# Shaping a nanobody against an exopolyphosphatase

The target is an exopolyphosphatase from Gammaproteobacteria, an enzyme that trims phosphate from the ends of polyphosphate chains. The sequence used here may be a single domain.

Target sequence: MPLNESSVAKPQEIAAIDLGSNSFHMVIARVVNGALQILGRLKQRVHLAEGLDKDNYLSEEAMERGLACLSLFAERLQGFSPDSVRIVGTHTLRLAVNSEEFLSRAKHILPYPSKLFPVRKKHA

Starting nanobody, 116 residues: EVKLVESGGGLVQPGGSLRLSCAASGSILIFILLGWYRQTPGKQRDLVADILISGSTSYGDSVKGRFTISRDNTKNTVYLQMNSLKPEDTAVYYCYGFSFDGRDYWGQGTQVTVSS

Backbone model:
């Protein structure tokens, strides 16, 4: 029978990455006594929304800016387990017709679960 | 299990203001994203505003400049300040949260009606 109390005293460290319209953000935090303690923040201006054309396609140049930012975040995340990082995408990536191409390329740099938050949601 | 409960809805005249509250039954620090969606009959839920754990906010185009989302971690509550209300803002407003463990949470909704 495993002895989880005696072997599990390490703090849980988590990271959340926000793929925003103008900037990508990363927050690194630890849960202590049921409260979140922020350990670090990174922010990089990417100007993703400026890369949308009139038909809502992200340009290759905008994708490259985003991917370069994710590479910097990946350096900070060395040693994190796959289940400790979450990536969320918001308005610009929801609008982009080719957002799945970006997310697929991003997964090669940051192989963690990602979720897009749509402008419109069905009721569960 | 954490539950989200909205309050502050009601009837208000055009040009008026309301503040919606969404109280969590536990710590809101489990949420990567908290936000508000709204729904009129026969339509999908539309994004009104969200706030990420980073502090970043975003707004639906129709509410930018009129609505402000905020959070109070000590009260485990997220707020939506709604100013310059229009009849088009009439809807059921739902609190939404996405937790780090990958779960979606929805409140039961609060009715906002903007009418003279």
């Amino acid at each position: 029978m495993p002895l989880n109390e005696s072997s599990v005293a390490k703090p849980q460290e988590i990271a959340a990455i926000d793929l925003g319209s103008n900037s990508f953000h990363m927050v690194i935090a630890r849960v202590v006594n049921g409260a979140l303690q922020i350990l670090g923040r990174l922010k990089q201006r990417v100007h993703l929304a400026e890369g949308l054309d009139k038909d809502n396609y992200l340009s290759e140049e905008a994708m490259e800016r985003g991917l370069a930012c994710l590479s910097l975040f990946a350096e900070r995340l060395q040693g994190f387990s796959p289940d400790s990082v979450r990536i969320v995408g918001t308005h610009t990536l929801r609008l982009a017709v080719n957002s799945e191409e970006f997310l697929s390329r991003a997964k090669h740099i940051l192989p963690y679960p990602s979720k897009l938050f749509p402008v419109r949601k069905k009721h569960a | 299990e954490v539950k989200l409960v909205e309050s502050g809805g009601g009837l208000v005249q055009p040009g008026g203001s309301l503040r919606l509250s969404c109280a969590a039954s536990g710590s809101i620090l489990i949420f990567i994203l908290l936000g508000w969606y709204r729904q009129t009959p026969g339509k999908q839920r539309d994004l009104v505003a969200d706030i990420l754990i980073s502090g970043s906010t975003s707004y639906g185009d129709s509410v930018k400049g009129r609505f402000t989302i905020s959070r109070d971690n000590t009260k485990n509550t997220v707020y939506l300040q709604m100013n310059s209300l229009k009849p088009e803002d009439t809807a059921v407003y739902y609190c939404y949260g996405f937790s780090f463990d990958g779960r979606d949470y929805w409140g039961q909704g609060t009715q906002v009606t903007v009418s003279s």

The site lies mostly on the target's strands, where hydrophobic Val27, Leu36, Val88 and Phe117 mix with polar His25 and charged Asp18, Arg86 and Lys115.

All structures and outcomes here are computed, and none comes from a binding measurement. Each candidate changes the running best binder, initially the starting nanobody. Numbering is sequential along each chain and follows no antibody scheme.

## CDR2 and CDR1 against the strands

What does asparagine in place of Ser54 do in CDR2?

Prediction: Modelled affinity decreases sharply. Asparagine stays against the target's His25 and hydrogen-bonds to its Asp18, but the backbone bond to target Arg41 disappears, as does the bond from binder Ser56 to Asp18. The longer amide may disrupt a network suited to serine.

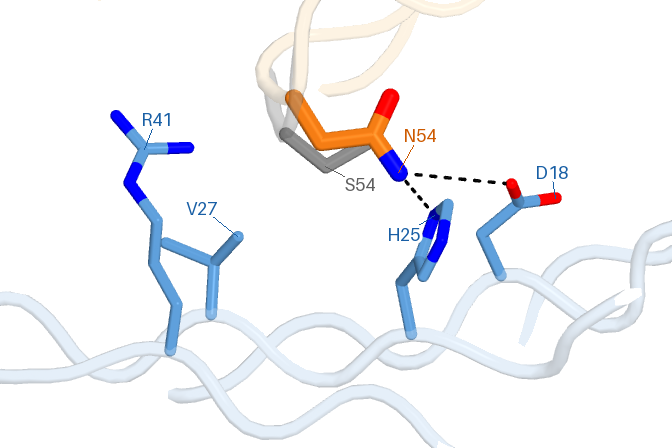
Asparagine (orange) in place of Ser54 (gray), with target Asp18, His25 and Arg41 in blue. Dashes in these pictures mark polar contacts in a single prediction; the text counts only contacts that most of the models share.

How does phenylalanine fare next door, in place of Ile53?

Prediction: Modelled affinity holds about level, and the change is not kept. The ring retains target Val27 and reaches Ala16, Ile17 and Asp18. Losses may offset this: binder Leu29 leaves target Leu36, and binder Ser54 loses its bond to target Arg41.

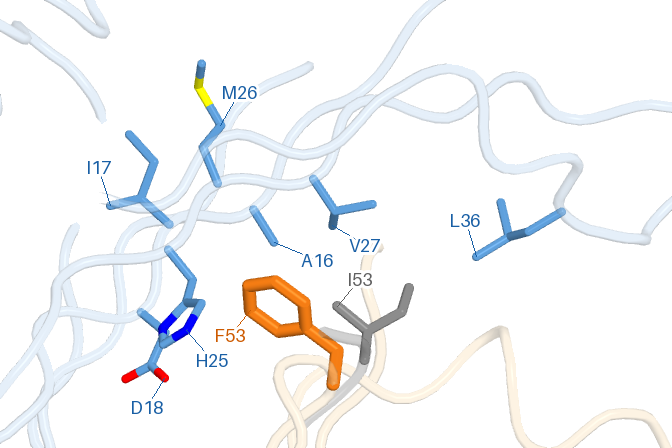
Phenylalanine in place of Ile53, near target Ala16, Ile17, Asp18 and Val27.

What about serine in place of Leu29, in CDR1?

Prediction: This candidate is more likely to bind, by the model, and becomes the running best. Serine gives up leucine's contact with target Leu36, but binder Asn73 takes it over, and binder Ile30 meets target Ile14 and Val31. Removing bulk may let the loop settle differently.

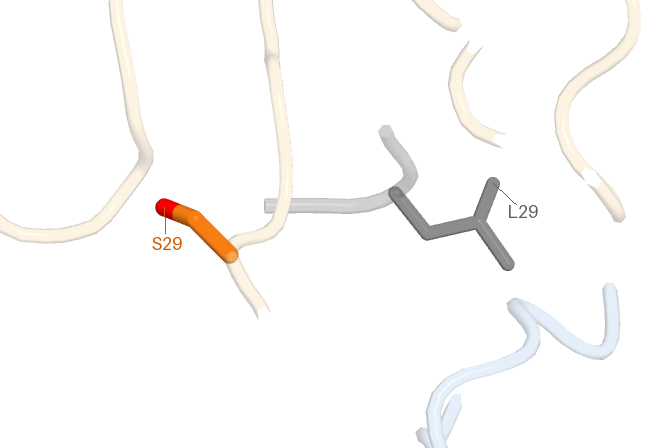
Serine in place of Leu29, with the old binder laid onto the new pose and no target residue close enough to draw.

## The loops across the sheet

What follows from tyrosine in place of Leu52, valine in place of Ile53, methionine in place of Ser56 and, in CDR3, tyrosine in place of Phe98?

Prediction: Computed affinity decreases. Both tyrosines reach target Val88, but valine loses target Leu36, and methionine merely rests against target Asp18, where serine hydrogen-bonded to it and to His25. Losing those bonds could matter, though no change is isolated.

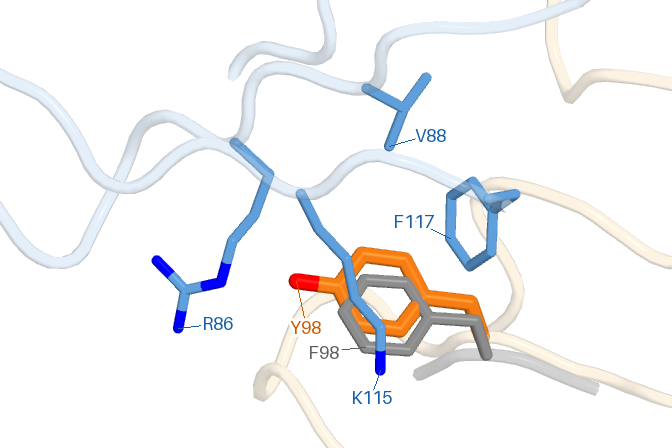
Tyrosine in place of Phe98, beside target Val88, Lys115 and Phe117.

And methionine in place of Leu33, glutamate in place of Ser54, arginine in place of Ser56 and serine in place of Asp104?

Prediction: The candidate is far less likely to bind, by the model, and cannot be placed reliably. The old residues supplied packing on target Phe117, hydrogen bonds around Asp18 and a salt bridge to Lys115. Disturbing any of these could be responsible.

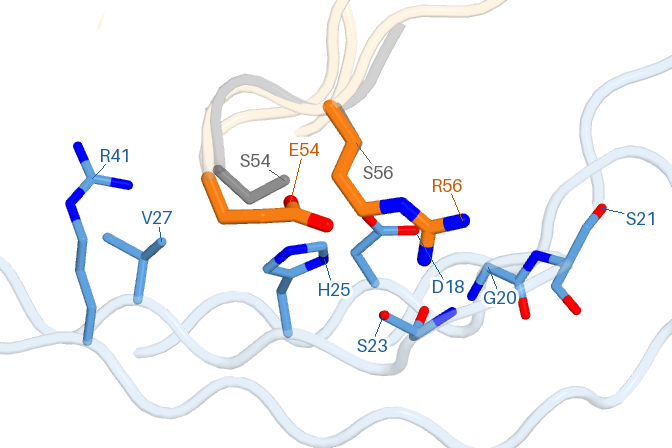
Glutamate in place of Ser54 and arginine in place of Ser56, laid onto the earlier pose near target Asp18, His25 and Arg41.

What happens with lysine in place of Ile32, in CDR1?

Prediction: Expected affinity decreases steeply, and no dependable pose emerges. Isoleucine lay against the target's Ala16, Arg86 and Val88. Lysine would bring a positive charge to nonpolar surface beside an arginine, probably a poor match on both counts.

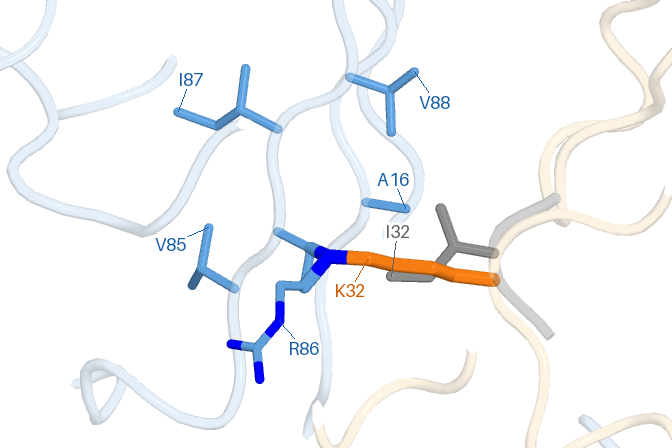
Lysine in place of Ile32, with target Ala16, Arg86 and Val88.

How does leucine in place of Ile53 compare?

Prediction: Modelled affinity is essentially unchanged, so isoleucine stays. Both isomers touch target Val27 and Leu36, suggesting that this patch accepts different hydrophobic shapes.

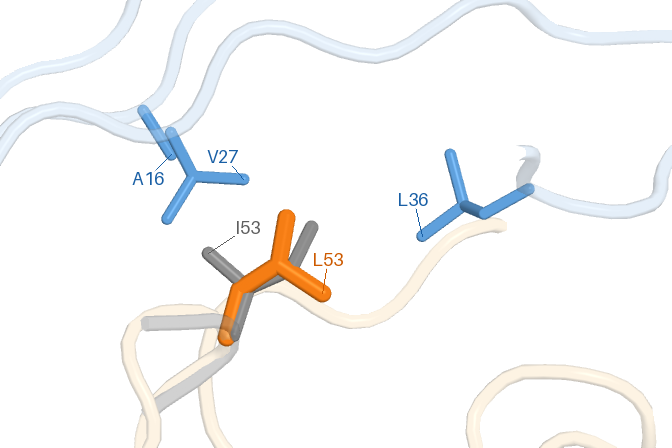
Leucine in place of Ile53, near target Ala16, Val27 and Leu36.

What comes of lysine in place of Ile28, phenylalanine in place of Leu33, tyrosine in place of Asp101 and asparagine in place of Asp104?

Prediction: Binding is much less likely, by the model. Position 28 still lacks a steady partner, 33 still meets target Phe117, and 101 still grazes the surface. Neutral Asn104 loses the salt bridge to target Lys115, while binder Tyr37 and Arg45 let go of target Lys121. Either loss may contribute.

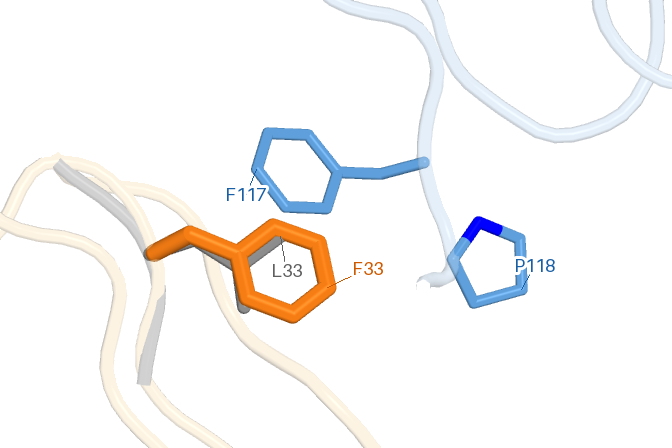
Phenylalanine in place of Leu33, beside target Phe117 and Pro118.

What is the effect of glycine in place of Phe98?

Prediction: Computed affinity increases, and this becomes the running best. The ring lay against target Lys115 and Phe117, whereas glycine only brushes Phe117. Tyr37 in the binder's framework now packs against target Pro118 and Val119, moving its hydrogen bond from the backbone of the former to that of the latter. This adjustment may outweigh the missing ring.

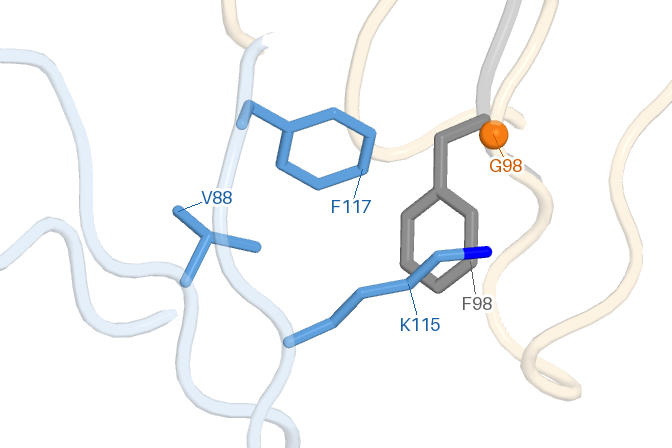
Glycine in place of Phe98, with target Val88, Lys115 and Phe117.

What about isoleucine in place of Ser29, arginine in place of Leu52, tyrosine in place of Gly98 and glutamine in place of Gly102?

Prediction: Modelled affinity increases, and all four changes enter the running best. Arginine gives up leucine's contact with target Val88 but forms a salt bridge with Asp18. Tyrosine covers target Val88, Lys115 and Phe117. Glutamine trades a backbone bond to target Lys115 for packing against Arg86 and Pro113, while Ile29 has no steady partner. Charge pairing and fuller packing plausibly help, but this candidate cannot separate them.

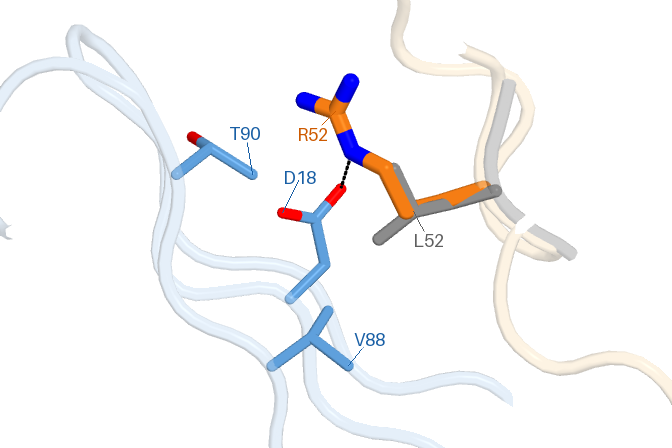
Arginine in place of Leu52, near target Asp18, Val88 and Thr90.

## Hydrophobic patches and their neighbours

How does methionine in place of Ile30 fare in CDR1?

Prediction: The candidate is about as likely to bind, by the model, and is set aside. Methionine keeps target Leu36 and swaps Val31 for Ile14, seemingly an even hydrophobic trade, although binder Ser56 loses its bond to target Asp18.

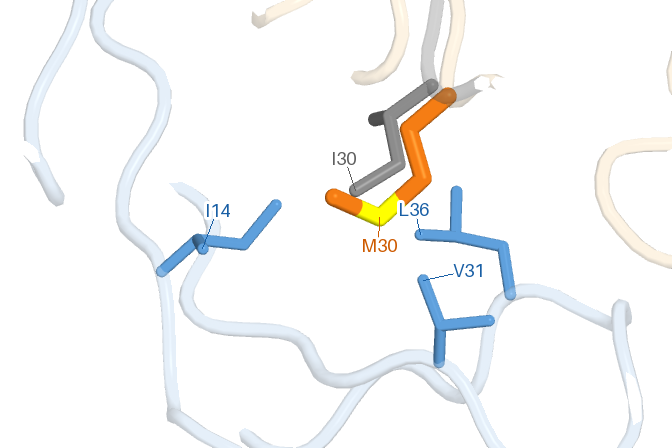
Methionine in place of Ile30, among target Ile14, Val31 and Leu36.

What results from serine in place of Leu33, glycine in place of Asp50, lysine in place of Ser54 and valine in place of Tyr96?

Prediction: Expected affinity decreases greatly, leaving no trustworthy pose. Binder Leu33, Tyr96 and, marginally, Asp50 touched target Phe117, and all become smaller. Lysine also puts a long, positive side chain near target His25 and Arg41. Lost packing and crowding are both possible causes.

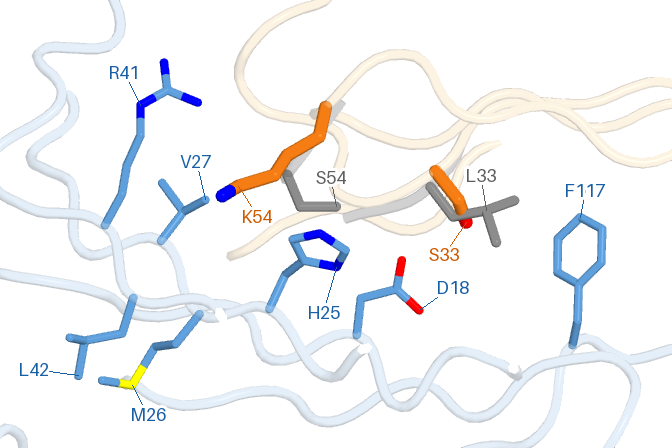
Lysine in place of Ser54 and serine in place of Leu33, with target Asp18, His25, Arg41 and Phe117.

What does methionine in place of Tyr98 do?

Prediction: Computed affinity decreases sharply. Methionine touches the same target residues, Val88, Lys115 and Phe117, so its own contacts do not explain the drop. The cost may be indirect: binder Ile32 leaves target Arg86, and binder Tyr37 loses its bond to target Val119.

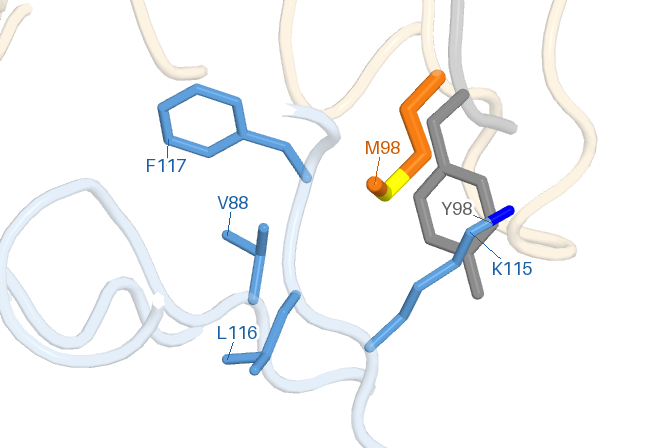
Methionine in place of Tyr98, against target Val88, Lys115 and Phe117.

## Around the target's Asp18 and Phe117

What happens with leucine in place of Arg52?

Prediction: This candidate is far less likely to bind, by the model. Leucine touches target Asp18 and Val88 but cannot form the salt bridge, and binder Tyr37 slips off target Val119. As a lone change, this supports a real contribution from arginine, probably through its charge.

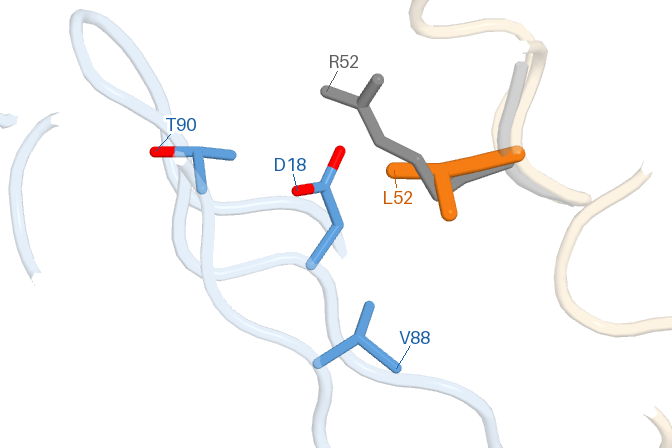
Leucine in place of Arg52, near target Asp18, Val88 and Thr90.

And threonine in place of Ser56?

Prediction: Modelled affinity stays about the same, and serine remains. Threonine preserves the hydrogen bond to target Asp18, while the bond to His25 becomes a packing contact. Keeping a hydroxyl may be enough here.

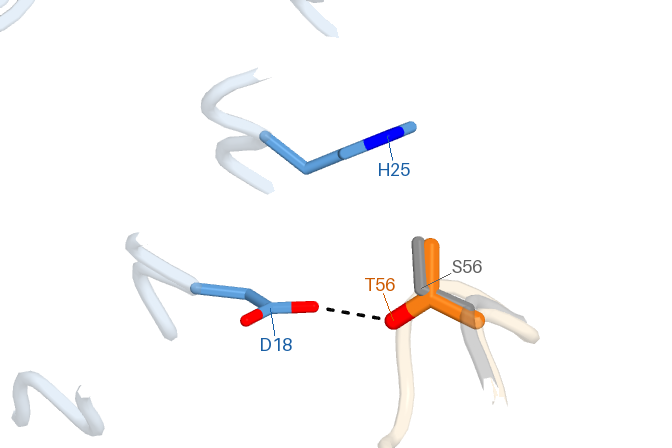
Threonine in place of Ser56, beside target Asp18 and His25.

How do glutamate in place of Ile29, leucine in place of Arg52, alanine in place of Thr57 and phenylalanine in place of Tyr98 fare together?

Prediction: Expected affinity decreases by a wide margin. The pose shifts, the salt bridge to target Asp18 goes, and phenylalanine lacks tyrosine's contact with target Val88. Glutamate only skims target Leu36 and Ile38, and position 57 stays unengaged. Leucine at 52 was costly alone, so it may explain much of this.

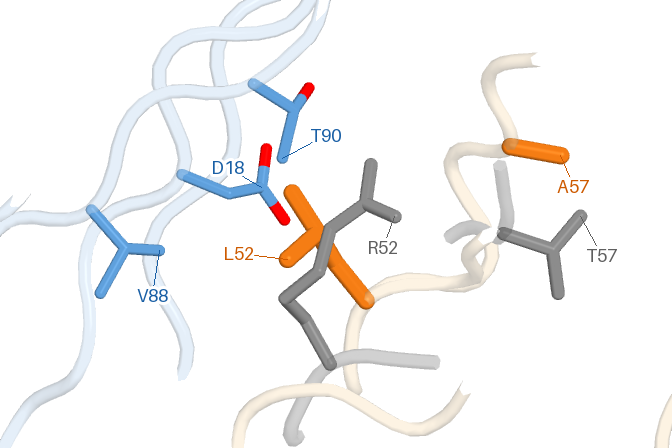
Leucine in place of Arg52 and alanine in place of Thr57, with target Asp18, Val88 and Thr90.

What about valine in place of Ile32, phenylalanine in place of Tyr96, tryptophan in place of Tyr98 and valine in place of Phe100?

Prediction: Binding is less likely, by the model. In a shifted pose, Val32 loses target Arg86, Trp98 gains it, and Phe96 loses target Val119. Position 100 leaves the target's Ser84, Val85 and Arg86 for Ala15, Val27 and Leu36, giving up a backbone hydrogen bond. Phe100 may help anchor CDR3, though its role is not isolated.

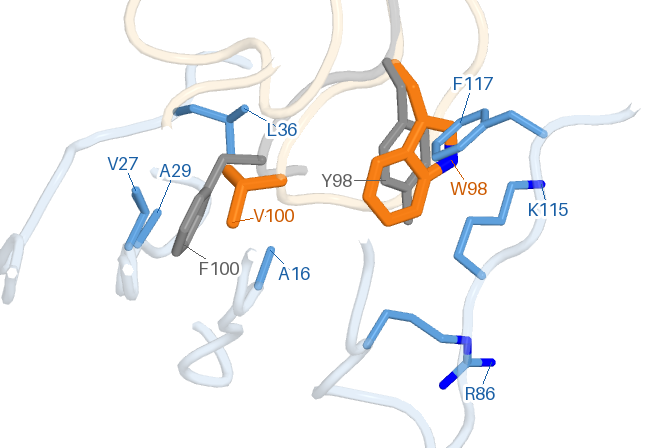
Valine in place of Phe100 and tryptophan in place of Tyr98, with the old binder laid onto the new pose near target Val27, Leu36, Arg86 and Phe117.

What follows from serine in place of Ile28, glutamate in place of both Leu33 and Asp50, and asparagine in place of Asp104?

Prediction: Computed affinity decreases steeply. Serine only grazes target Gly34, where isoleucine packed, neither glutamate holds target Phe117, and the salt bridge to Lys115 vanishes. Carboxylates probably suit that aromatic surface poorly, but the blame may be shared.

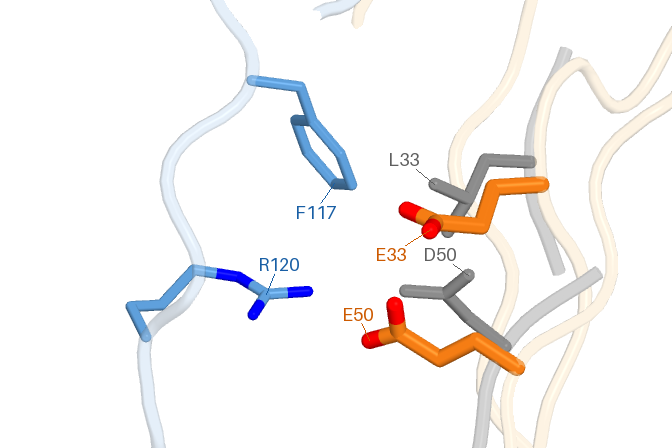
Glutamate in place of both Leu33 and Asp50, with target Phe117 and Arg120.

What is the effect of tyrosine in place of Arg52?

Prediction: The candidate is much less likely to bind, by the model. Tyrosine lies against target Asp18, Val88 and Thr90 and hydrogen-bonds to Arg94 and the Gly89 backbone. These additions apparently cannot repay the lost salt bridge and the loss of binder Tyr37's packing against target Pro118 and Val119.

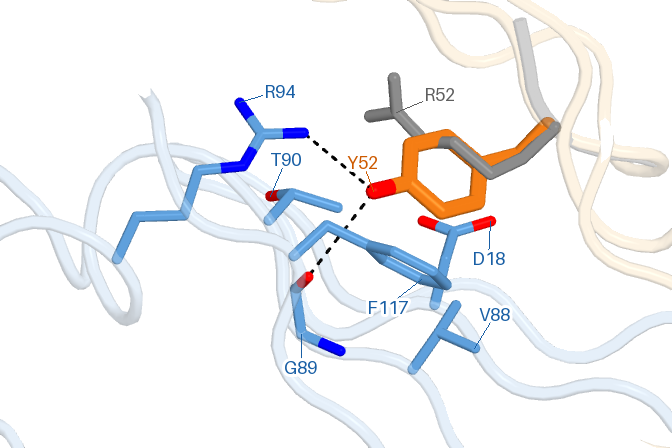
Tyrosine in place of Arg52, among target Asp18, Val88, Gly89, Thr90 and Arg94.

## The whole interface

The best design overall carries isoleucine in place of Leu29, arginine in place of Leu52, tyrosine in place of Phe98 and glutamine in place of Gly102. Its predicted affinity is far above the starting nanobody's, and its interface is modelled with confidence.

Final sequence: EVKLVESGGGLVQPGGSLRLSCAASGSIIIFILLGWYRQTPGKQRDLVADIRISGSTSYGDSVKGRFTISRDNTKNTVYLQMNSLKPEDTAVYYCYGYSFDQRDYWGQGTQVTVSS

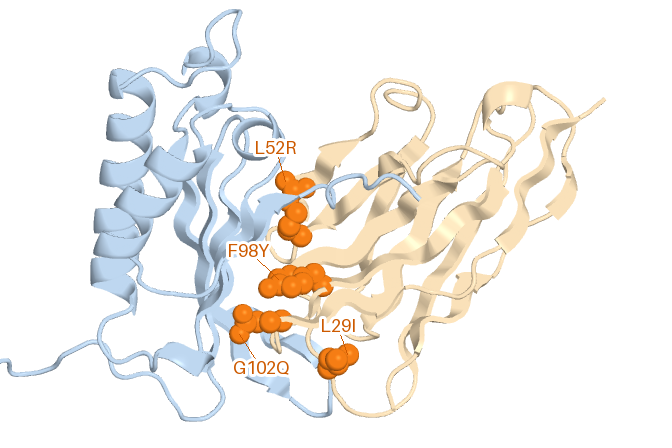
The final complex, with the target pale blue, the binder pale orange and the side chains that differ from the start as orange spheres.

Around the target's Asp18, the predictions favor a positive partner, binder Arg52, accompanied by small hydroxyl residues: serine at 54 and serine or threonine at 56. Across the target's Val88 and Phe117, they favor hydrophobic or aromatic cover from binder Ile32, Leu33, Tyr96 and Tyr98. Binder Phe100 lies against target Arg86, and binder Asp104 pairs with target Lys115. The evidence for positions 33, 96, 100 and 104 comes only from combined changes.

Binder positions 30 and 53 tolerate other hydrophobic side chains. Position 98 follows no simple size rule, since glycine outdoes phenylalanine in one setting and tyrosine far outdoes methionine in another. The framework also deserves attention, as several candidates with lower predicted affinity lose the bond from binder Tyr37 to target Val119.

The predictions disfavor lysine at binder position 32, asparagine at 54, methionine at 98 and trading Arg52 for leucine or tyrosine, even when the replacement touches more of the target.